Nanobody substitutions at the surface of a DsbD domain protein

The surface this nanobody covers combines strands bearing several arginines with loops that present tryptophan, leucine and histidine. It belongs to a bacterial target, the thiol:disulfide interchange protein DsbD N-terminal domain-containing protein. All structures and outcomes here are computed rather than measured, and real binding may differ.

Target sequence: MRPKPIPRLLLPLLLAPVLAWAGQVEILDVQARPGGAGRYRFDVTLRHADSGWDHYADKWQVLGPDDRVLGERILLHPHVDEQPFTRSLGGVAVPDGIPAVRIRAHDSVHGWARRQYRVELPR

Starting nanobody: EVQLVESGGGLVQPGRSLTLSCAASGSSISTSHLGWYRQAPGKQRELVAAIVGSDEHYADSVKGRFTISRDNAKNSIYLQMNSLRPEDTALYYCAREEPTPYYEDYWGQGTQVTVSS

The predicted pose of the binder on its target:
Amino acid sequence: MRPKPIPRLLLPLLLAPVLAWAGQVEILDVQARPGGAGRYRFDVTLRHADSGWDHYADKWQVLGPDDRVLGERILLHPHVDEQPFTRSLGGVAVPDGIPAVRIRAHDSVHGWARRQYRVELPR
Amino acid sequence: EVQLVESGGGLVQPGRSLTLSCAASGSSISTSHLGWYRQAPGKQRELVAAIVGSDEHYADSVKGRFTISRDNAKNSIYLQMNSLRPEDTALYYCAREEPTPYYEDYWGQGTQVTVSS
């Protein structure tokens, strides 16, 4: 086989996790604040190389036990220049007795990022 | 407090038109990021159209048929829906995001659009 231009990443381990996390949304910080009556506000800080409406971080979710969606924050537009950025979701009802939730973030091309962010609930 | 109230939904036959309105209260929408979303039974809420600054964006499924607009004087957002199809049947929400100090979204309660023969 003749040599051909090949990207720096070698093909033989293209199954490597490197491809799995390329371009995925990163969750840099999560703050949970009680809002009373078992409800919480979440301030979630994301980083993603948004390029416009064809590729941007488009939502994140608050997950309870068994990946039950407790809340969803739709991101209303691309953040091409605002990176990292923080968006909030208030009024999220969390079942009694769970000490923590997980945040997962989504982009319009790669879907759900593999890494989730565990946040302990105050009180 | 910021509130959004949608109106203009209804039952229409395929191929007909509807105009949705969203009346905003509180601060002016002139600097807001605005959108229309829809949710059909058993589906996730999806983007229909958005206004960000001077730019308009449309989902591929509605491009060429739907037009988003705003009227800053009436503090209102509109969605003109032409050539309606049964798959446009959904609860339609308007949404608004205001900057600091609380980057929270605001949503209306929705207006139902049903496209059926």
């Amino acid at each position: 086989m003749r040599p051909k231009p090949i990207p720096r990443l070698l093909l033989p381990l293209l199954l490597a996790p490197v491809l799995a996390w390329a371009g995925q949304v990163e969750i840099l910080d999560v703050q949970a604040r009680p809002g009373g009556a078992g409800r919480y506000r979440f301030d979630v800080t994301l980083r993603h190389a948004d390029s416009g409406w064809d590729h941007y971080a488009d939502k994140w979710q608050v997950l309870g036990p068994d990946d039950r969606v407790l809340g969803e924050r739709i991101l209303l537009h691309p953040h091409v220049d605002e990176q990292p950025f923080t968006r909030s979701l208030g009024g999220v009802a969390v079942p009694d007795g769970i000490p923590a939730v997980r945040i997962r973030a989504h982009d319009s091309v790669h879907g759900w990022a593999r890494r989730q962010y565990r946040v302990e609930l105050p009180r | 407090e910021v509130q959004l109230v949608e109106s203009g939904g209804g039952l229409v036959q395929p191929g007909r038109s509807l105009t949705l309105s969203c009346a905003a209260s509180g601060s002016s929408i002139s600097t807001s990021h605005l959108g229309w979303y829809r949710q059909a039974p058993g589906k996730q809420r999806e983007l229909v159209a958005a206004i960000v600054g001077s730019d308009e964006h449309y989902a591929d499924s509605v491009k060429g048929r739907f037009t988003i607009s705003r009227d800053n004087a009436k503090n209102s957002i509109y969605l003109q829906m032409n050539s309606l199809r049964p798959e446009d049947t959904a609860l339609y929400y308007c949404a608004r995001e205001e900057p600091t100090p609380y980057y929270e979204d605001y949503w209306g309660q929705g207006t139902q659009v049903t496209v059926s023969s």

Numbering runs sequentially along each chain, not by an antibody scheme. Each candidate makes one substitution in the parent, the best nanobody so far.

How does R to M at position 96, in the binding loop CDR3, affect complex formation? It is predicted to leave it unaffected. Arginine and methionine alike only graze target L76, so the charge appears to matter little here. The parent keeps R96.

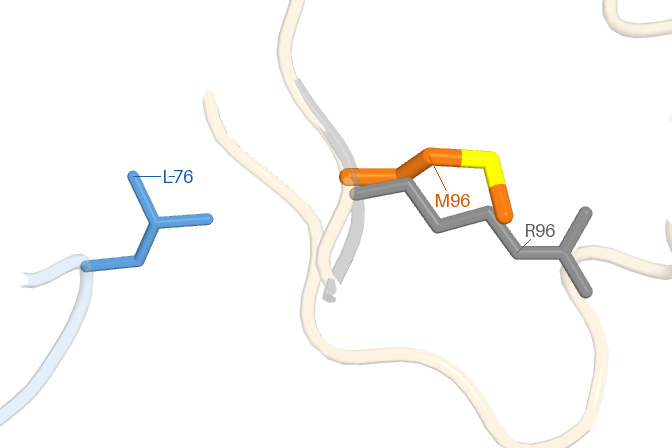
R to M at position 96 near target L76, with the old side chain gray, the new one orange and target residues blue. In every panel, a dashed line is a polar contact in that particular model; some don't hold up in repeat predictions, and the text doesn't count them.

Should Y to E at position 102, also in CDR3, be considered a gain-of-binding substitution? No, it is predicted to be neutral. Tyrosine only brushes target R41, while glutamate forms a backbone hydrogen bond to target S88, and binder E104 settles against R41. These additions bring no clear benefit, and Y102 stays.

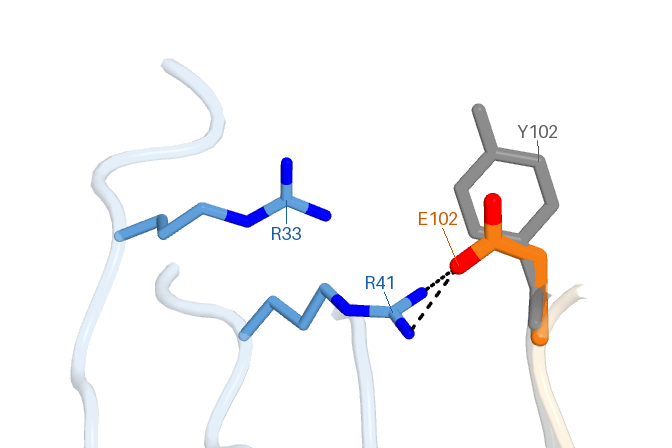
Y to E at position 102, with target R33 and R41.

Is D to A at position 105 in CDR3 likely to strengthen binding? Yes, stronger binding is predicted. Aspartate lies against target R73 and forms a salt bridge with it, whereas alanine touches target L76. Holding a charge beside that hydrophobic leucine may cost more in lost hydration than the salt bridge repays. This candidate becomes the parent.

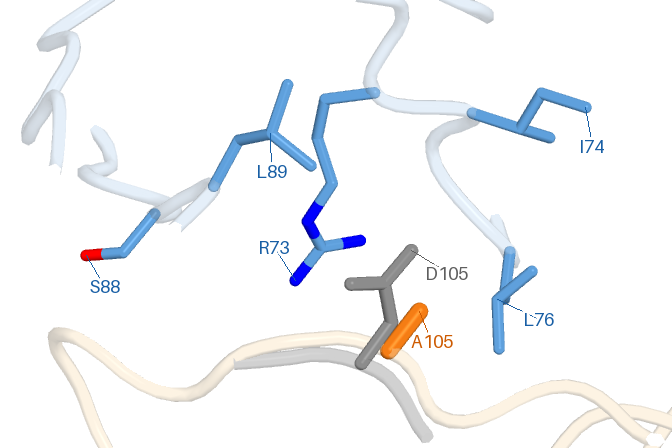
D to A at position 105, with target R73, I74, L76, S88 and L89.

Is it true that Y to W at position 102 would leave binding unaffected? Yes, predicted binding is essentially unchanged. In this parent, tyrosine makes backbone hydrogen bonds to target R41 and S88. Tryptophan keeps the latter and rests against R41, while binder Y103 loses its backbone bond to S88 and binder E104 its salt bridge to R41. The parent stands.

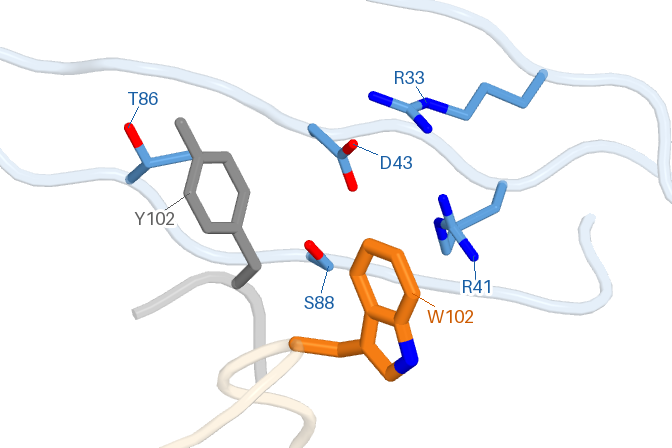
Y to W at position 102, with target R33, R41, D43, T86 and S88.

Is the candidate with H to V at position 33, in CDR1, worse at binding than the parent? No, it is predicted to be better. Histidine touches target H77 and hydrogen bonds to it. Valine gives up the bond but contacts both H77 and its neighbour L76, suggesting that a compact nonpolar group suits this loop. Elsewhere, binder E97 gains contact with target R87, although the bonds from binder Y103 to target S88 and binder E104 to target R41 disappear. V33 is carried forward.

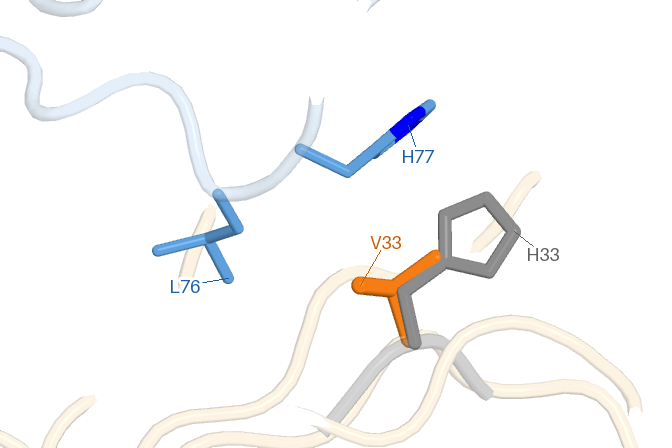
H to V at position 33, with target L76 and H77.

Would a candidate with Y to F at position 102 outcompete the parent? Plausibly not, as they are modelled as evenly matched. Phenylalanine lies against target R41 as tyrosine now does, but lacks the backbone hydrogen bond to target S88. That bond seems dispensable, and the parent is retained.

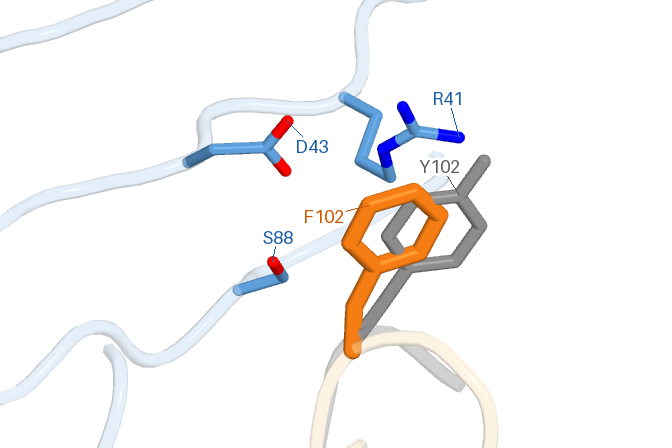
Y to F at position 102, with target R41, D43 and S88.

What does Y to L at position 102 do to complex formation? No appreciable change is predicted. Leucine preserves the backbone hydrogen bond to target S88 and loses the packing against target R41, so an aromatic ring also appears optional. Tyrosine remains.

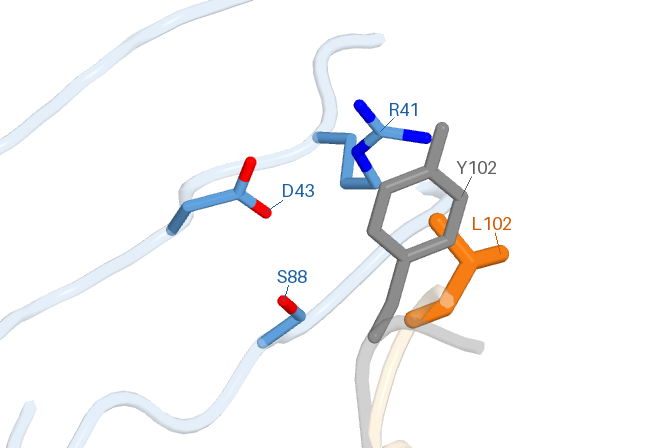
Y to L at position 102, with target R41, D43 and S88.

Does A to E at position 105 count as a gain-of-binding substitution? No, it is predicted to lose binding. Glutamate touches target R73 and L76, as alanine does in this parent, and adds a salt bridge to R73. However, binder E97 loses contact with L76, and binder Y102 and E104 lose theirs with target S88. Both acids tried here fare worse than alanine, which suggests that their charge or bulk fits poorly despite the nearby arginine. A105 is kept.

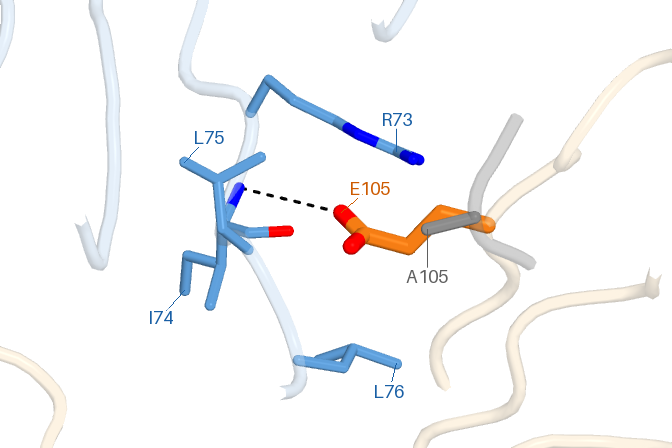
A to E at position 105, with target R73, I74, L75 and L76.

With V33 now in the binder, is Y to W at position 102 likely to strengthen binding? No, the expected effect is neutral. The larger ring reproduces tyrosine's contact with target R41, and the backbone bond to target S88 persists, while binder A105 loses touch with target R73. The parent is unchanged.

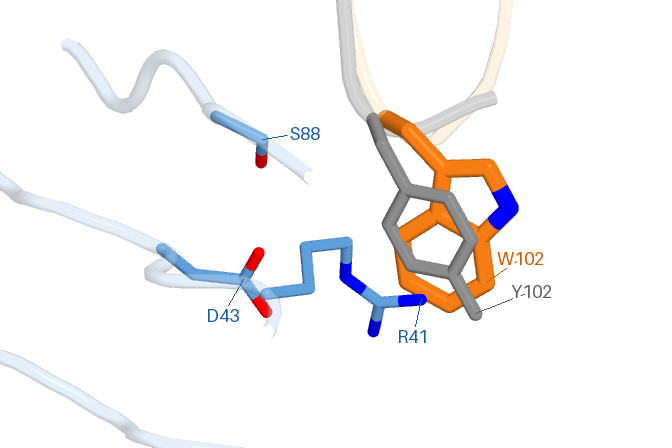
Y to W at position 102, with target R41, D43 and S88.

Would E to Y at position 104, in CDR3, leave binding unaffected? Yes, computed binding is about the same. Glutamate touches target S88, whereas tyrosine spreads across target R41, S88, L89 and G90, and binder Y102 loses its backbone bond to S88. The contacts do not explain why the broader footprint earns nothing. E104 stays.

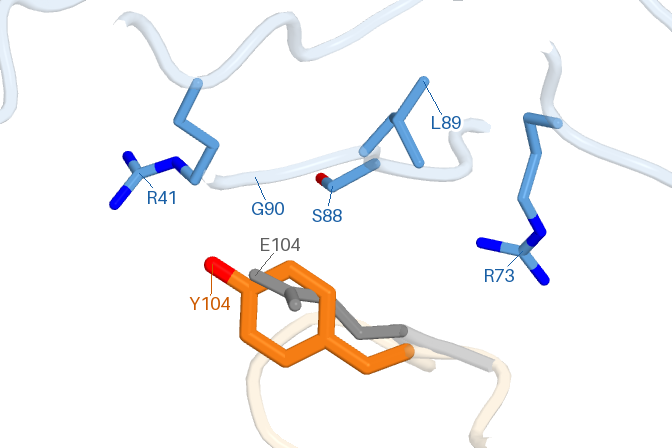
E to Y at position 104, with target R41, R73, S88, L89 and G90.

Does Y to V at position 102 make a worse binder than the parent? No, the two are predicted to be equivalent. Valine has no stable contact with the target, giving up tyrosine's interactions with R41 and S88. Binder Y103 regains its backbone bond to target S88, which may compensate. The substitution is not carried forward.

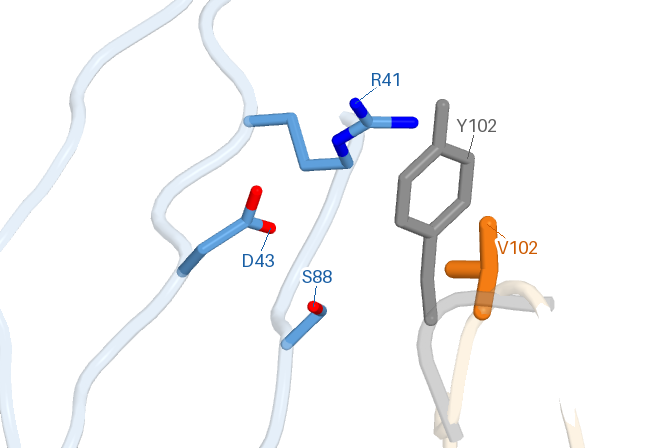
Y to V at position 102, with target R41, D43 and S88.

Would a candidate with A to K at position 50, in CDR2, outcompete the parent? No, it is predicted to lose by a wide margin. Alanine sits against target W53. Lysine keeps that contact, reaches target L76 and hydrogen bonds to the backbone of L75 and L76, while binder framework residue W107 loses its contact with L76. A long, charged side chain probably crowds this hydrophobic patch and is costly to bury. The parent keeps A50.

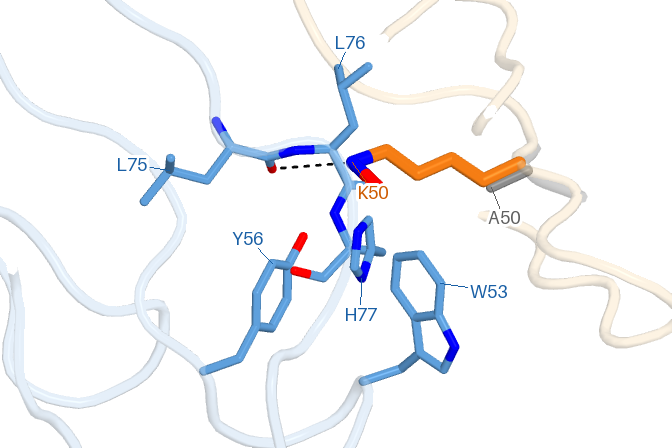
A to K at position 50, with target W53, Y56, L75, L76 and H77.

How does Y to S at position 103, in CDR3, affect complex formation? Complex formation is predicted to be favoured. Serine keeps the backbone hydrogen bond to target R73, gives up tyrosine's packing against target R87 and pairs backbone to backbone with target S88. Binder T100 gains a backbone bond to R87, and binder Y102 gains one to target R41 along with contact with target D43, though binder E97 no longer lies against R87. Removing the bulky ring may let CDR3 settle along the target's strands. This candidate becomes the parent.

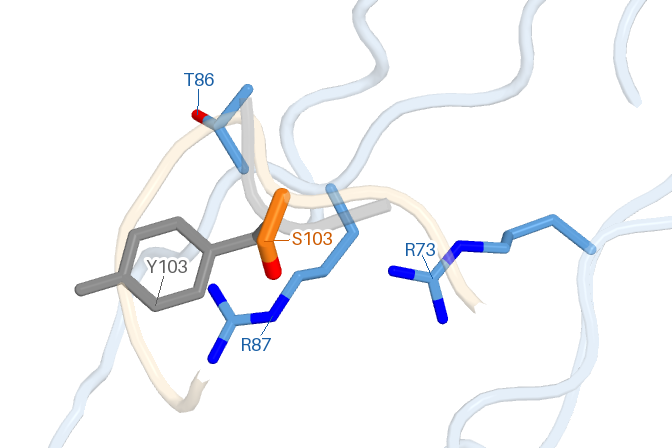
Y to S at position 103, with target R73, T86 and R87.

Next to binder S103, should Y to W at position 102 be considered a gain-of-binding substitution? No, it is modelled as neutral. Both residues lie against target D43 and T86 and make backbone hydrogen bonds to target R41, T86 and S88. The larger ring adds nothing evident, so Y102 stays.

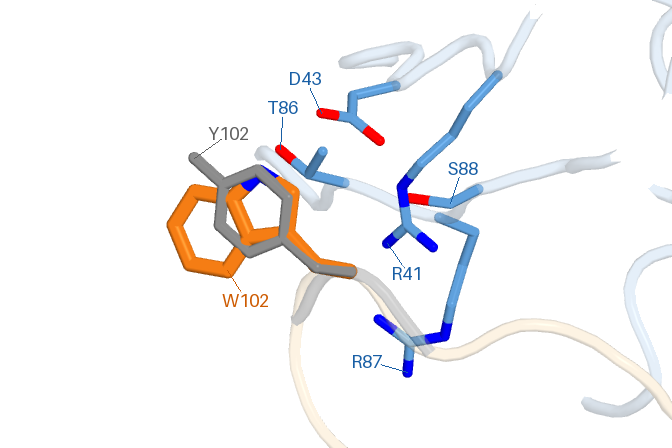
Y to W at position 102, with target R41, D43, T86, R87 and S88.

Is S to A at position 103 likely to strengthen binding? No, little change is expected. Alanine retains serine's backbone hydrogen bonds to target R73 and S88, implying that the hydroxyl is not the source of serine's advantage over tyrosine. S103 remains.

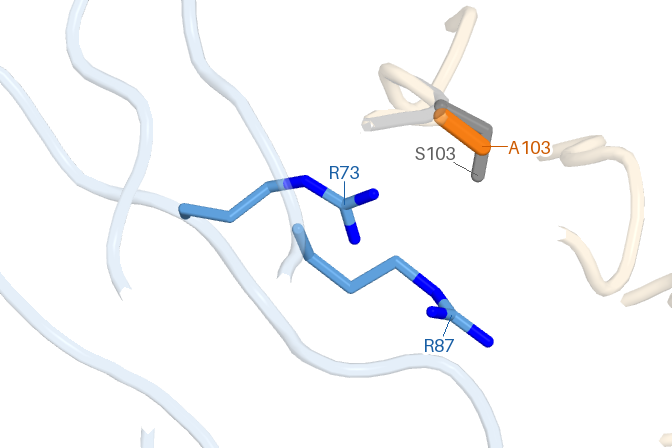
S to A at position 103, with target R73 and R87.

Is it true that Y to F at position 102 would leave this parent's binding unaffected? Yes, according to the prediction. Without the hydroxyl, the residue still touches target D43 and T86 and keeps its backbone bonds to target R41, T86 and S88. The parent stands.

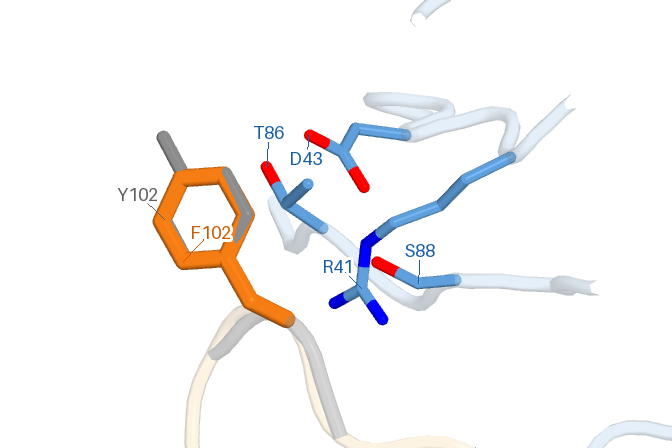
Y to F at position 102, with target R41, D43, T86 and S88.

Is the candidate with S to T at position 103 worse at binding than the parent? No, predicted binding is equivalent. The backbone bonds to target R73 and S88 persist, and binder E104 gains contact with target L89. There seems to be room for an extra methyl group but no benefit, and serine is retained.

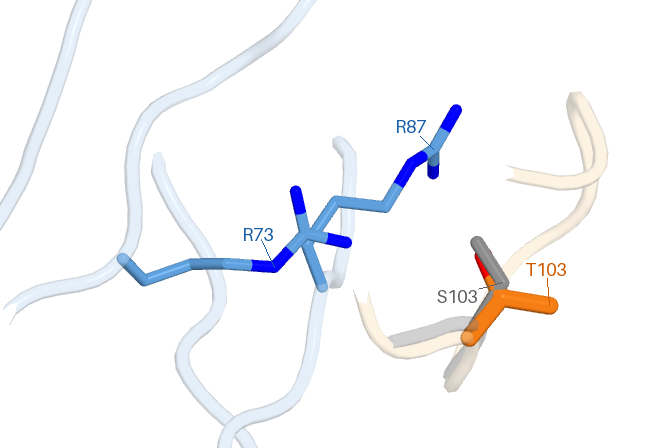
S to T at position 103, with target R73 and R87.

The best design overall combines D to A at position 105, H to V at position 33 and Y to S at position 103. It is predicted to bind far better than the start, with a confidently modelled interface.

Final nanobody: EVQLVESGGGLVQPGRSLTLSCAASGSSISTSVLGWYRQAPGKQRELVAAIVGSDEHYADSVKGRFTISRDNAKNSIYLQMNSLRPEDTALYYCAREEPTPYSEAYWGQGTQVTVSS

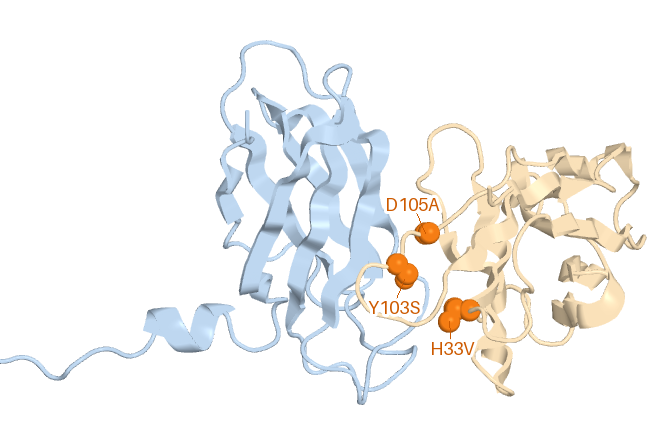
The whole final complex, with the target pale blue, the binder pale orange and side chains that differ from the start as orange spheres.

Against this target, the predictions favour a largely nonpolar face over W53, I74, L76 and H77. Binder L47, A50, V52 and H57 surround target W53, while binder Y37 and W107 cover target I74 and L76, and binder E97 forms salt bridges with target R73 and R87. Of these binder positions only 50 is varied, so the roles of the others rest on modelled contacts alone. Compact nonpolar side chains fare best around this patch: valine at binder position 33 and alanine at 50 and 105.

Along the target's strands, the predictions favour backbone hydrogen bonding from CDR3, with a small residue such as serine, alanine or threonine at binder position 103. Position 102 tolerates varied side chains, and 96 and 104 each accept the one alternative tried. The choices to avoid are histidine at 33, tyrosine at 103, an acid at 105 and above all lysine at 50, even where they offer an extra hydrogen bond, ring contact or salt bridge.